Engineer: The target is a DUF7660 family protein from an unclassified Paenibacillus, possibly a single domain of it: MGKPNDLIDHIKTKEDFIQFVSLLRDNLAHKPEEWENRALADYFDAIESWMQDMDGFYQNQNKETPADASWQLFASILMAAKYYE

The starting antibody Fv, numbered sequentially along each chain, is: VH: QVQLVESGGGVVQPGRSLRLSCAASGFTFSNHSMHWVRQAPGKGLEWVALIRSDGSLKYYSDSVKGRFTISRDNSKNTLYLQLKSLRPDDTAVYYCVGRVRLKGKPKVYHWGQGTLVTVSS VL: DIQMTQSPSSLSASIGDRVTITCRASRHSFYLPNWYQHKPGRAPKLLIYETSRLEAGVPSRFSGSGSGTDFTFTISSLQPEDFATYYCQQRYPGQTAFGGGTKVDIK

Folding the sequences together gives this model.
């Protein structure tokens, strides 16, 4: 379970999402070197940039960008914002 | 229009230092990570360094680590590269590069025209 | 460091030929690769971003595909202005890597 995308694929419920956020918080605390976007302003900029660019990510996986909000989509955005510019 | 204009290149002896500058305009410089990329004569493109928007994090290729220093002055919209302990194989055109989103457009890399550094034997 | 293995390093082709260039990244990345055209004396020109998306003003004869670590760039029908060196580029947290380049020459 070392790949975040594998974990995200299994997120279905609010409870799954809460657990994901806890893991992401722990990752920041224990492996801050993995984070390019450590300042809060940088993190929010990354969320915006990722959401504007994400069609390419889904297209590369032969998928459509999700039309509706979901716990899985929220988790994927938070993971991308860790290092997306 | 995004503009990136490099300067400070020239001919220098091995072991010496140079400082390159890149003047940025046409976007909010302080919101973007910036890069240096170089191309030696007859060779491919080689990434050199990256600096985060506020200067808090800096990354270097193994070929320049310990010798080059990237920095920025957001009040002057200027990116810098300090080249120390120069070697003949540092001879290259050095490009200033930024990944910039203009309003209503995709985020894409913008390149300057480059500045030539020649480390003469 | 991340490595991009680009092949071939050079090729000779005639106008109208289909040209295919490949890149393999040494690791998966959350970032998606770009493709550039580079002619001597000019800055590199972005052709394809995010694996397969055409930059504005780039002719439709250029295309990109791939997933994971394996990516392909194609010129469907080579034109006189396409003789250049082509590079793939992948970013990873704290790093960026270019492929070694593919020089496309007229046969």
């Amino acid at each position: 379970m070392g790949k975040p995308n594998d974990l995200i694929d299994h997120i279905k419920t609010k409870e799954d999402f809460i657990q994901f956020v806890s893991l992401l918080r722990d990752n920041l605390a224990h492996k801050p070197e993995e984070w390019e976007n450590r300042a809060l302003a940088d993190y929010f900029d990354a969320i915006e940039s990722w959401m504007q660019d994400m069609d390419g990510f889904y297209q590369n996986q032969n998928k459509e960008t999700p039309a509706d909000a979901s716990w899985q989509l929220f988790a994927s955005i938070l993971m991308a914002a860790k290092y997306y510019e | 229009q995004v503009q990136l204009v490099e300067s400070g290149g020239g001919v220098v002896q091995p072991g010496r230092s140079l400082r390159l500058s890149c003047a940025a305009s046409g976007f909010t410089f302080s919101n973007h990570s910036m890069h240096w990329v170089r191309q030696a004569p007859g060779k491919g493109l080689e990434w050199v360094a990256l600096i985060r928007s506020d200067g808090s994090l800096k990354y270097y290729s193994d070929s320049v680590k310990g010798r080059f220093t990237i920095s920025r002055d957001n009040s002057k919209n200027t990116l810098y590269l300090q080249l120390k302990s120069l070697r003949p194989d540092d001879t290259a055109v050095y490009y200033c590069v930024g990944r910039v989103r203009l309003k209503g457009k995709p985020k894409v890399y913008h390149w300057g025209q480059g500045t030539l550094v020649t480390v003469s034997s | 460091d991340i490595q991009m293995t680009q092949s071939p390093s050079s090729l000779s082709a005639s106008i109208g030929d289909r040209v295919t260039i490949t890149c393999r990244a040494s690791r998966h990345s959350f970032y998606l690769p770009n493709w550039y055209q580079h002619k001597p004396g000019r800055a590199p020109k972005l052709l394809i971003y995010e694996t397969s998306r055409l930059e504005a003003g780039v002719p439709s004869r250029f295309s990109g595909s791939g997933s994971g670590t394996d990516f392909t760039f194609t010129i469907s029908s080579l034109q006189p202005e396409d003789f250049a060196t082509y590079y793939c580029q992948q970013r990873y947290p704290g790093q960026t890597a270019f492929g070694g380049g593919t020089k496309v020459d007229i046969k």

Analyst: Every structure and binding outcome here comes from prediction, and nothing is measured.

Engineer: The first candidate has heavy-chain N31->S and light-chain R91->I. What do the original residues touch?

Analyst: N31 grazes target D45, while R91 forms salt bridges with target E36 and E85. The candidate comes out behind in the prediction, with no reliable pose. Isoleucine cannot pair with those acids, a plausible cause, though the mutations are not tested separately.

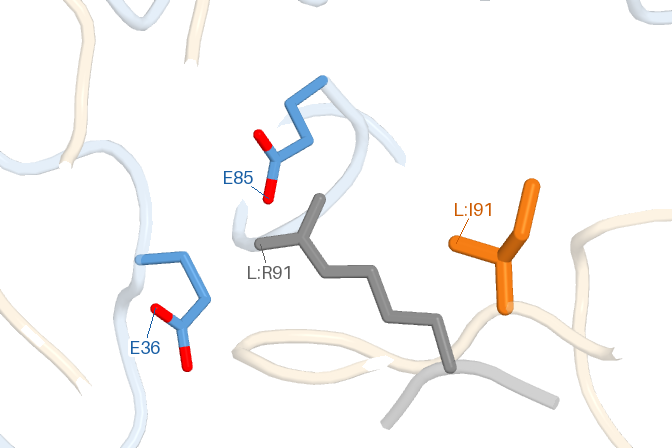
Light-chain R91->I near target E36 and E85, with the old side chain gray, the new one orange and target residues blue. Dashes in these pictures mark polar contacts in a single prediction; the description keeps to bonds found in a majority of the models.

Engineer: What about heavy-chain R52->K?

Analyst: This CDR-H2 arginine hydrogen-bonds to target N37 and rests against E85. Predicted affinity rises, and the candidate becomes the template for further mutations. Lysine keeps the N37 bond and now lies against target E36, forming a salt bridge. The charge is unchanged, so the slimmer side chain probably just fits this acid better.

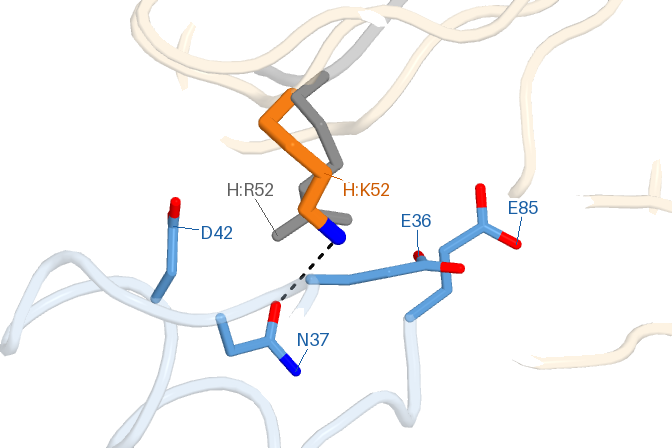
Heavy-chain R52->K with target E36, N37, D42 and E85.

Engineer: Next come heavy-chain S33->E with light-chain F30->M and R91->G.

Analyst: S33 lies against target E85, and R91 pairs with E36 and E85. F30, in CDR-L1, nestles among target N5, W50, F57, M79, A80 and Y83. The candidate falls far behind in the prediction and has no dependable pose. Adding an acid beside E85, deleting a positive partner and removing an aromatic ring could each contribute.

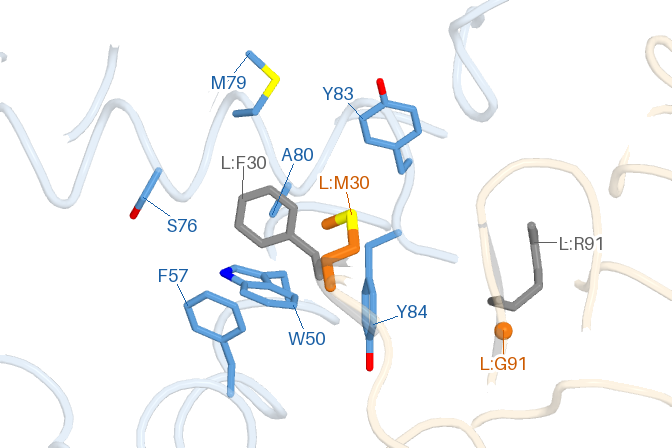
Light-chain F30->M and R91->G with target residues including W50, F57, M79 and Y83.

Engineer: And heavy-chain L50->I and R99->Y, plus light-chain G94->N?

Analyst: L50 only brushes target E36 and E85. R99, in CDR-H3, hydrogen-bonds to target Y84 and the backbone of E85, while G94 bonds to E36 through its own backbone. The combination is predicted to diminish binding sharply, and its placement is uncertain. Tyrosine removes a positive charge near the target's acidic end, and asparagine may strain the glycine's loop.

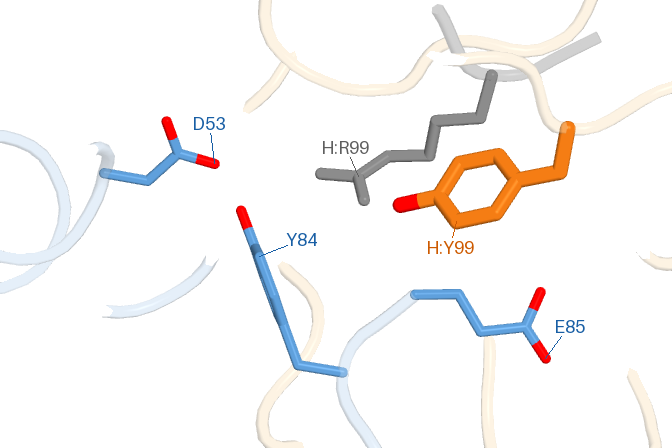
Heavy-chain R99->Y with target D53, Y84 and E85.

Engineer: How does heavy-chain K52->T fare alongside light-chain H28->Y and F30->W?

Analyst: K52 holds target E36 and N37, H28 lies along target G2, K3 and P4, and F30 occupies the hydrophobic patch around target W50. This candidate is far inferior by the score, without a trustworthy pose. Threonine cannot make the salt bridge, and the larger rings may crowd the target, but I cannot separate those effects.

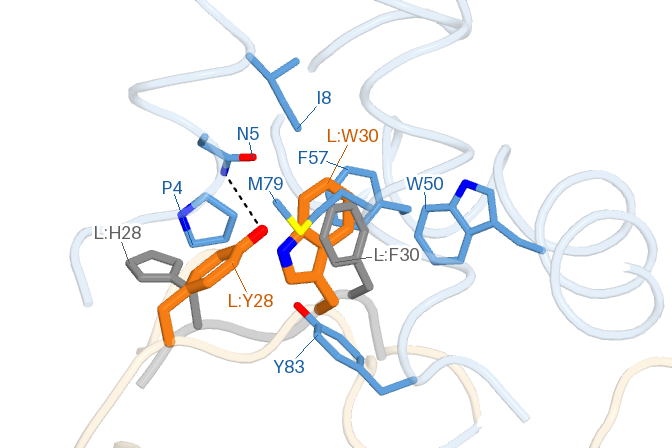
Light-chain F30->W and H28->Y with target residues including P4, W50, F57 and Y83.

Engineer: Take heavy-chain P106->F with light-chain L32->E.

Analyst: P106 has no lasting contact with the target, and L32 sits against target G56 and N60. Predicted affinity falls steeply, and no convincing pose emerges. Glutamate may be costly on a largely uncharged surface near target F57. Replacing the proline could also reshape CDR-H3.

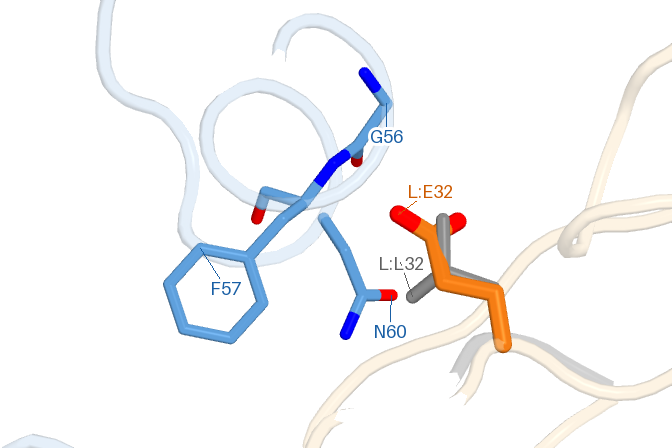
Light-chain L32->E, laid onto the template's pose, with target G56, F57 and N60.

Engineer: What happens with heavy-chain D54->Y and light-chain F30->L and P93->V?

Analyst: D54 sits near the like charge of target D42, while F30 and P93 both touch target Y83. Together the mutations are predicted to destabilize the complex severely, leaving the pose unresolved. Any relief of repulsion seems outweighed, perhaps because leucine fills the hydrophobic patch less well or valine alters CDR-L3.

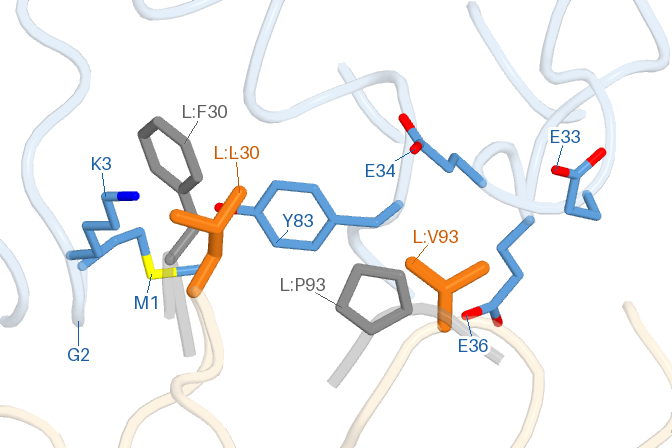
Light-chain F30->L and P93->V with target residues including E33, E34, E36 and Y83.

Engineer: And light-chain F30->P alone?

Analyst: Besides filling that patch, F30 makes a backbone hydrogen bond to target Y83. The candidate comes out behind in the prediction. Proline still touches Y83 but loses the bond and the rest of the patch. This isolated change suggests that the phenylalanine's reach matters, although proline also constrains the backbone.

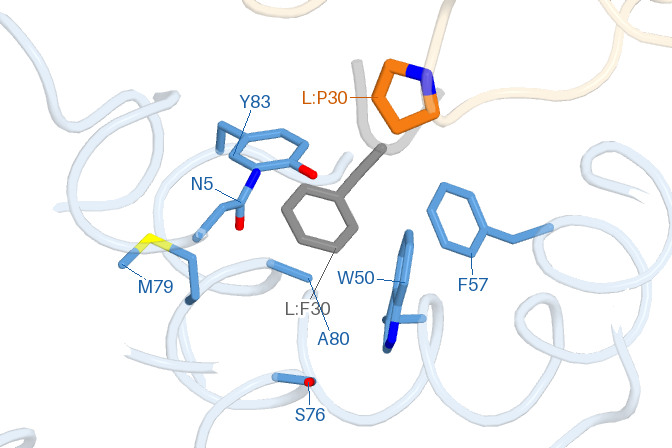
Light-chain F30->P with target residues including W50, F57, M79, A80 and Y83.

Engineer: Now heavy-chain L57->M, with light-chain S29->V and Y92->M.

Analyst: L57 rests on target E36 and R38. S29 skims target P4, F57 and Y83, and Y92 skims E36. The candidate is much inferior by the score and cannot be placed with confidence. Such modest contacts do not explain so large a drop.

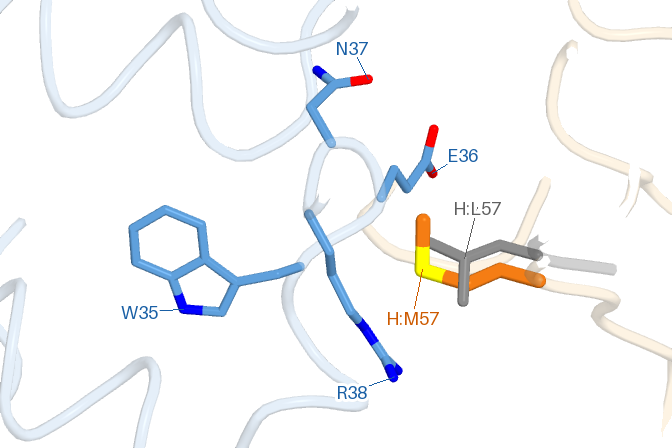
Heavy-chain L57->M with target W35, E36, N37 and R38.

Engineer: What do heavy-chain Y59->W and light-chain G94->P do?

Analyst: Y59 hydrogen-bonds to the backbone of target E33 and W35 and leans on E36. G94 makes its backbone bond to E36. The pair is predicted to diminish binding. Tryptophan stays against E36 without the tyrosine's bonds, and proline, having no backbone NH to donate, only grazes it. Either loss could loosen the hold on this target loop.

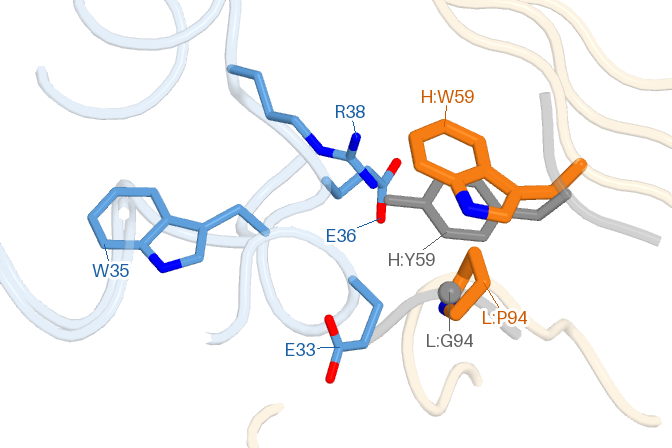
Heavy-chain Y59->W and light-chain G94->P with target E33, W35, E36 and R38.

Engineer: How about heavy-chain K52->N with light-chain Y92->F?

Analyst: K52 pairs with target E36 and bonds to N37, whereas Y92 hardly reaches E36. Predicted affinity drops a long way, with no settled pose. Like threonine, asparagine is short and neutral, so I suspect the missing lysine, though Y92->F may contribute.

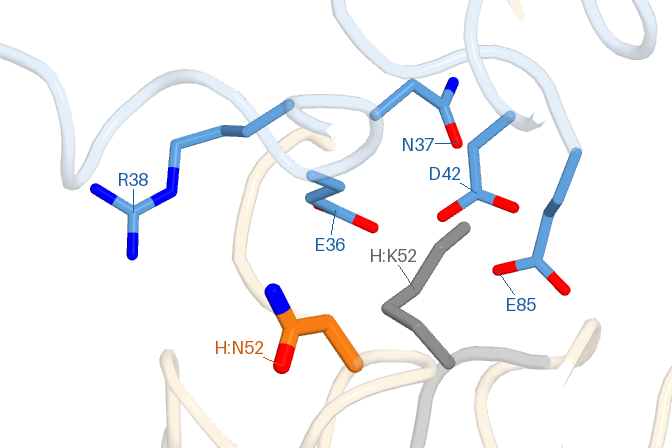
Heavy-chain K52->N with target E36, N37, R38, D42 and E85.

Engineer: Consider heavy-chain R99->K with light-chain L32->I and E55->H.

Analyst: R99 bonds to target Y84 and E85, L32 touches target G56 and N60, and E55 makes no consistent contact. This combination is predicted to boost binding greatly and becomes the template.

K99 keeps the E85 backbone bond and forms a salt bridge with target D53, while I32 fits against target D53, G56 and F57. Heavy-chain R101 lets go of target Q52 and gains salt bridges with D45 and E48. H55 stays out of contact, though removing an acid may suit this acidic target. The improvement cannot be assigned to any one mutation.

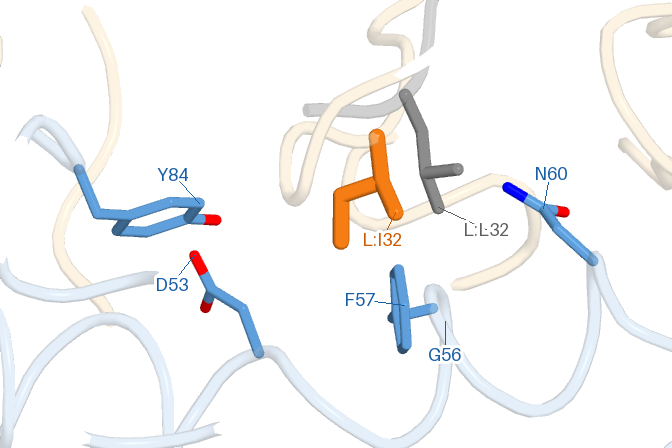
Light-chain L32->I with target D53, G56, F57, N60 and Y84.

Engineer: Does light-chain P93->F change anything?

Analyst: P93, in CDR-L3, sits against target Y83. Predicted affinity is about level, so the template stays. Phenylalanine keeps Y83 and reaches target E33 and E34, but light-chain S29 slips off Y83 and light-chain T51 trades its bond to target N60 for one to G56. The gains and losses may cancel.

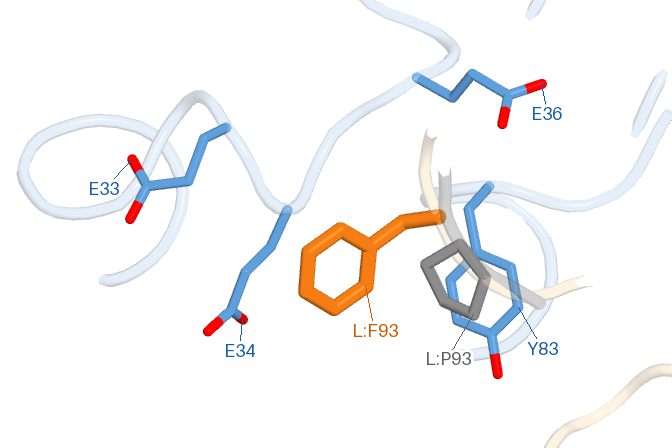
Light-chain P93->F with target E33, E34, E36 and Y83.

Engineer: What of heavy-chain D54->W and L57->F?

Analyst: D54 now just brushes target A39, and L57 lies on target E36 and R38. The candidate lands far behind in the prediction. W54 finds no stable partner, and F57 keeps only R38. Heavy-chain S33, H35 and K99 also lose interactions with target E85, so the added bulk in CDR-H2 may shift the whole fit.

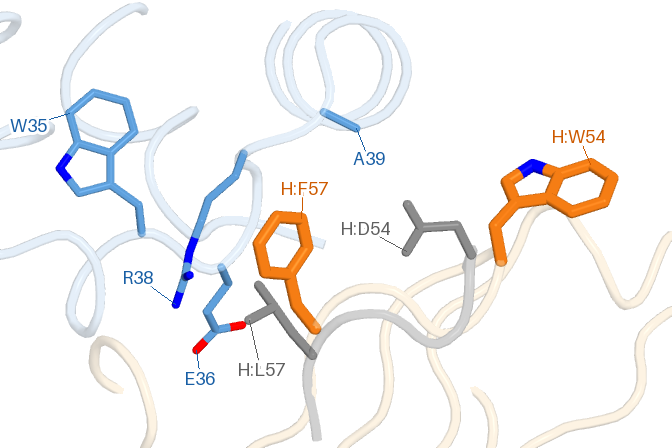
Heavy-chain L57->F and D54->W with target W35, E36, R38 and A39.

Engineer: And light-chain S29->T?

Analyst: S29 touches target Y83. The score is essentially unchanged, and the template is kept. Threonine makes the same contact, so its extra methyl group appears to be tolerated without adding anything.

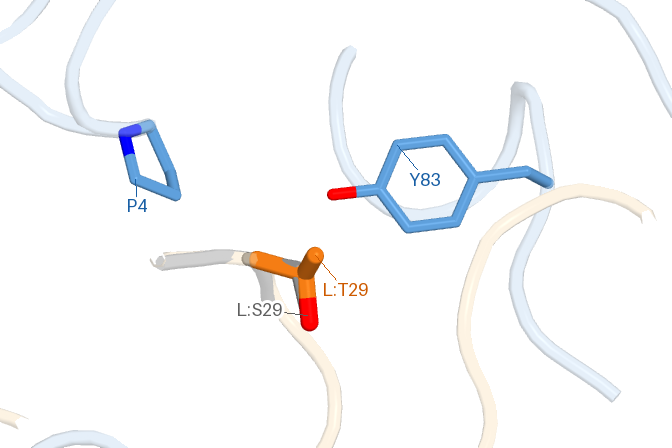
Light-chain S29->T with target P4 and Y83.

Engineer: Next is heavy-chain Y59->H with light-chain Y31->L and T51->N.

Analyst: Y59 leans on target E36, and T51 hydrogen-bonds to target N60. Y31 lies along target Y83, Y84 and E85, bonding to the backbone of Y83 and E85. The set is predicted to destabilize the complex strongly. H59 loses contact, N51 only skims target Q59, and L31 touches target W50 and Y84 without those bonds. Leucine's lack of a hydroxyl may matter, but all three positions give something up.

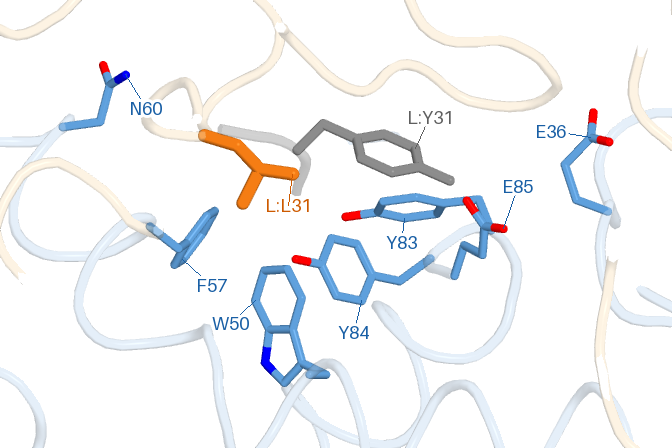
Light-chain Y31->L with target residues including W50, Y83, Y84 and E85.

Engineer: How do heavy-chain L57->G and light-chain P33->N compare?

Analyst: L57 covers target E36 and R38, and P33 grazes target N60. The candidate roughly ties with the template in the prediction and is not carried forward. Neither new residue keeps a contact, while heavy-chain K52 and S53 gain interactions with target D42. The leucine seems dispensable, perhaps because its neighbors compensate.

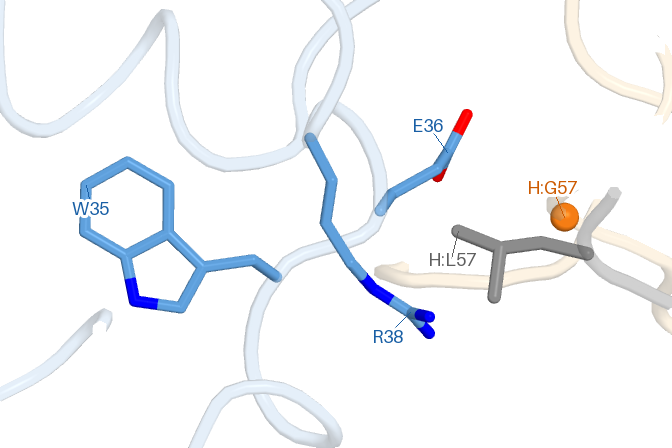
Heavy-chain L57->G with target W35, E36 and R38.

Engineer: What about heavy-chain N31->S with light-chain S52->W?

Analyst: N31 has no persistent contact in this template, and S52, in CDR-L2, hydrogen-bonds to target Q59. The candidate is superior by the score and becomes the template. Tryptophan spreads over target G56, Q59 and N60 and bonds to the G56 backbone. Glycine's lack of a side chain probably leaves room for the ring.

S31 remains out of contact, so W52 is the likelier contributor, though it is not tested alone. Tolerance of S31 here also points toward light-chain R91->I as the cause of the first candidate's predicted loss.

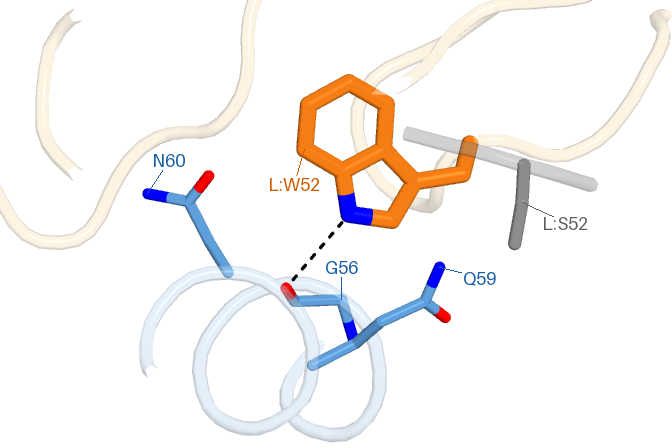
Light-chain S52->W with target G56, Q59 and N60.

Engineer: Which design is best overall?

Analyst: That last candidate, which is far ahead of the start in the prediction and has a confidently modelled interface. It carries heavy-chain N31->S, R52->K and R99->K, with light-chain L32->I, S52->W and E55->H.

Its sequence is: VH: QVQLVESGGGVVQPGRSLRLSCAASGFTFSSHSMHWVRQAPGKGLEWVALIKSDGSLKYYSDSVKGRFTISRDNSKNTLYLQLKSLRPDDTAVYYCVGKVRLKGKPKVYHWGQGTLVTVSS VL: DIQMTQSPSSLSASIGDRVTITCRASRHSFYIPNWYQHKPGRAPKLLIYETWRLHAGVPSRFSGSGSGTDFTFTISSLQPEDFATYYCQQRYPGQTAFGGGTKVDIK

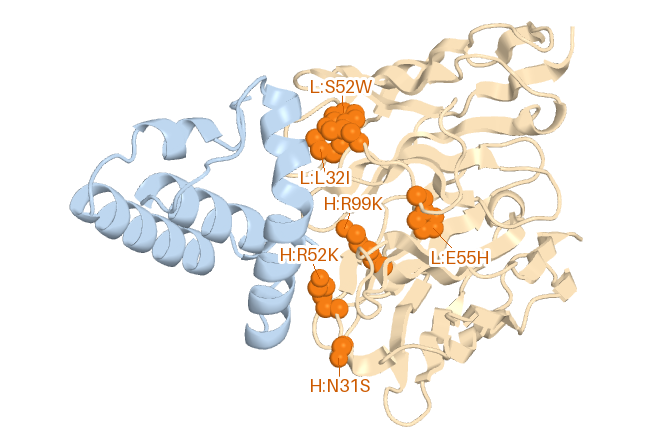
The whole final complex, with the target pale blue, the binder pale orange and side chains that differ from the start shown as orange spheres.

Engineer: So what does this target want from a binder?

Analyst: The predictions favor positive side chains facing its acids. Heavy-chain K52 pairs with target E36, light-chain R91 with E36 and E85, heavy-chain R101 with D45 and E48, and heavy-chain K107 with D45. Heavy-chain K99 holds the target's E85 backbone.

They also favor light-chain F30 in the hydrophobic patch of target W50, F57, M79, A80 and Y83, with light-chain Y31 bonding to the backbone at the target's end. Over the target helix around G56 and N60, the favored design has hydrophobic light-chain I32 and the broad ring of W52. Heavy-chain Y59 and light-chain G94 supply hydrogen bonds to the target's W35–E36 loop. Light-chain 29 and 93 and heavy-chain 57 tolerate some change.

The predictions disfavor removing those positive charges, replacing light-chain F30, adding acids at the interface, or putting bulky rings at heavy-chain 54 and 57 together. Most of that evidence comes from combined mutations, so it is less certain for any single position.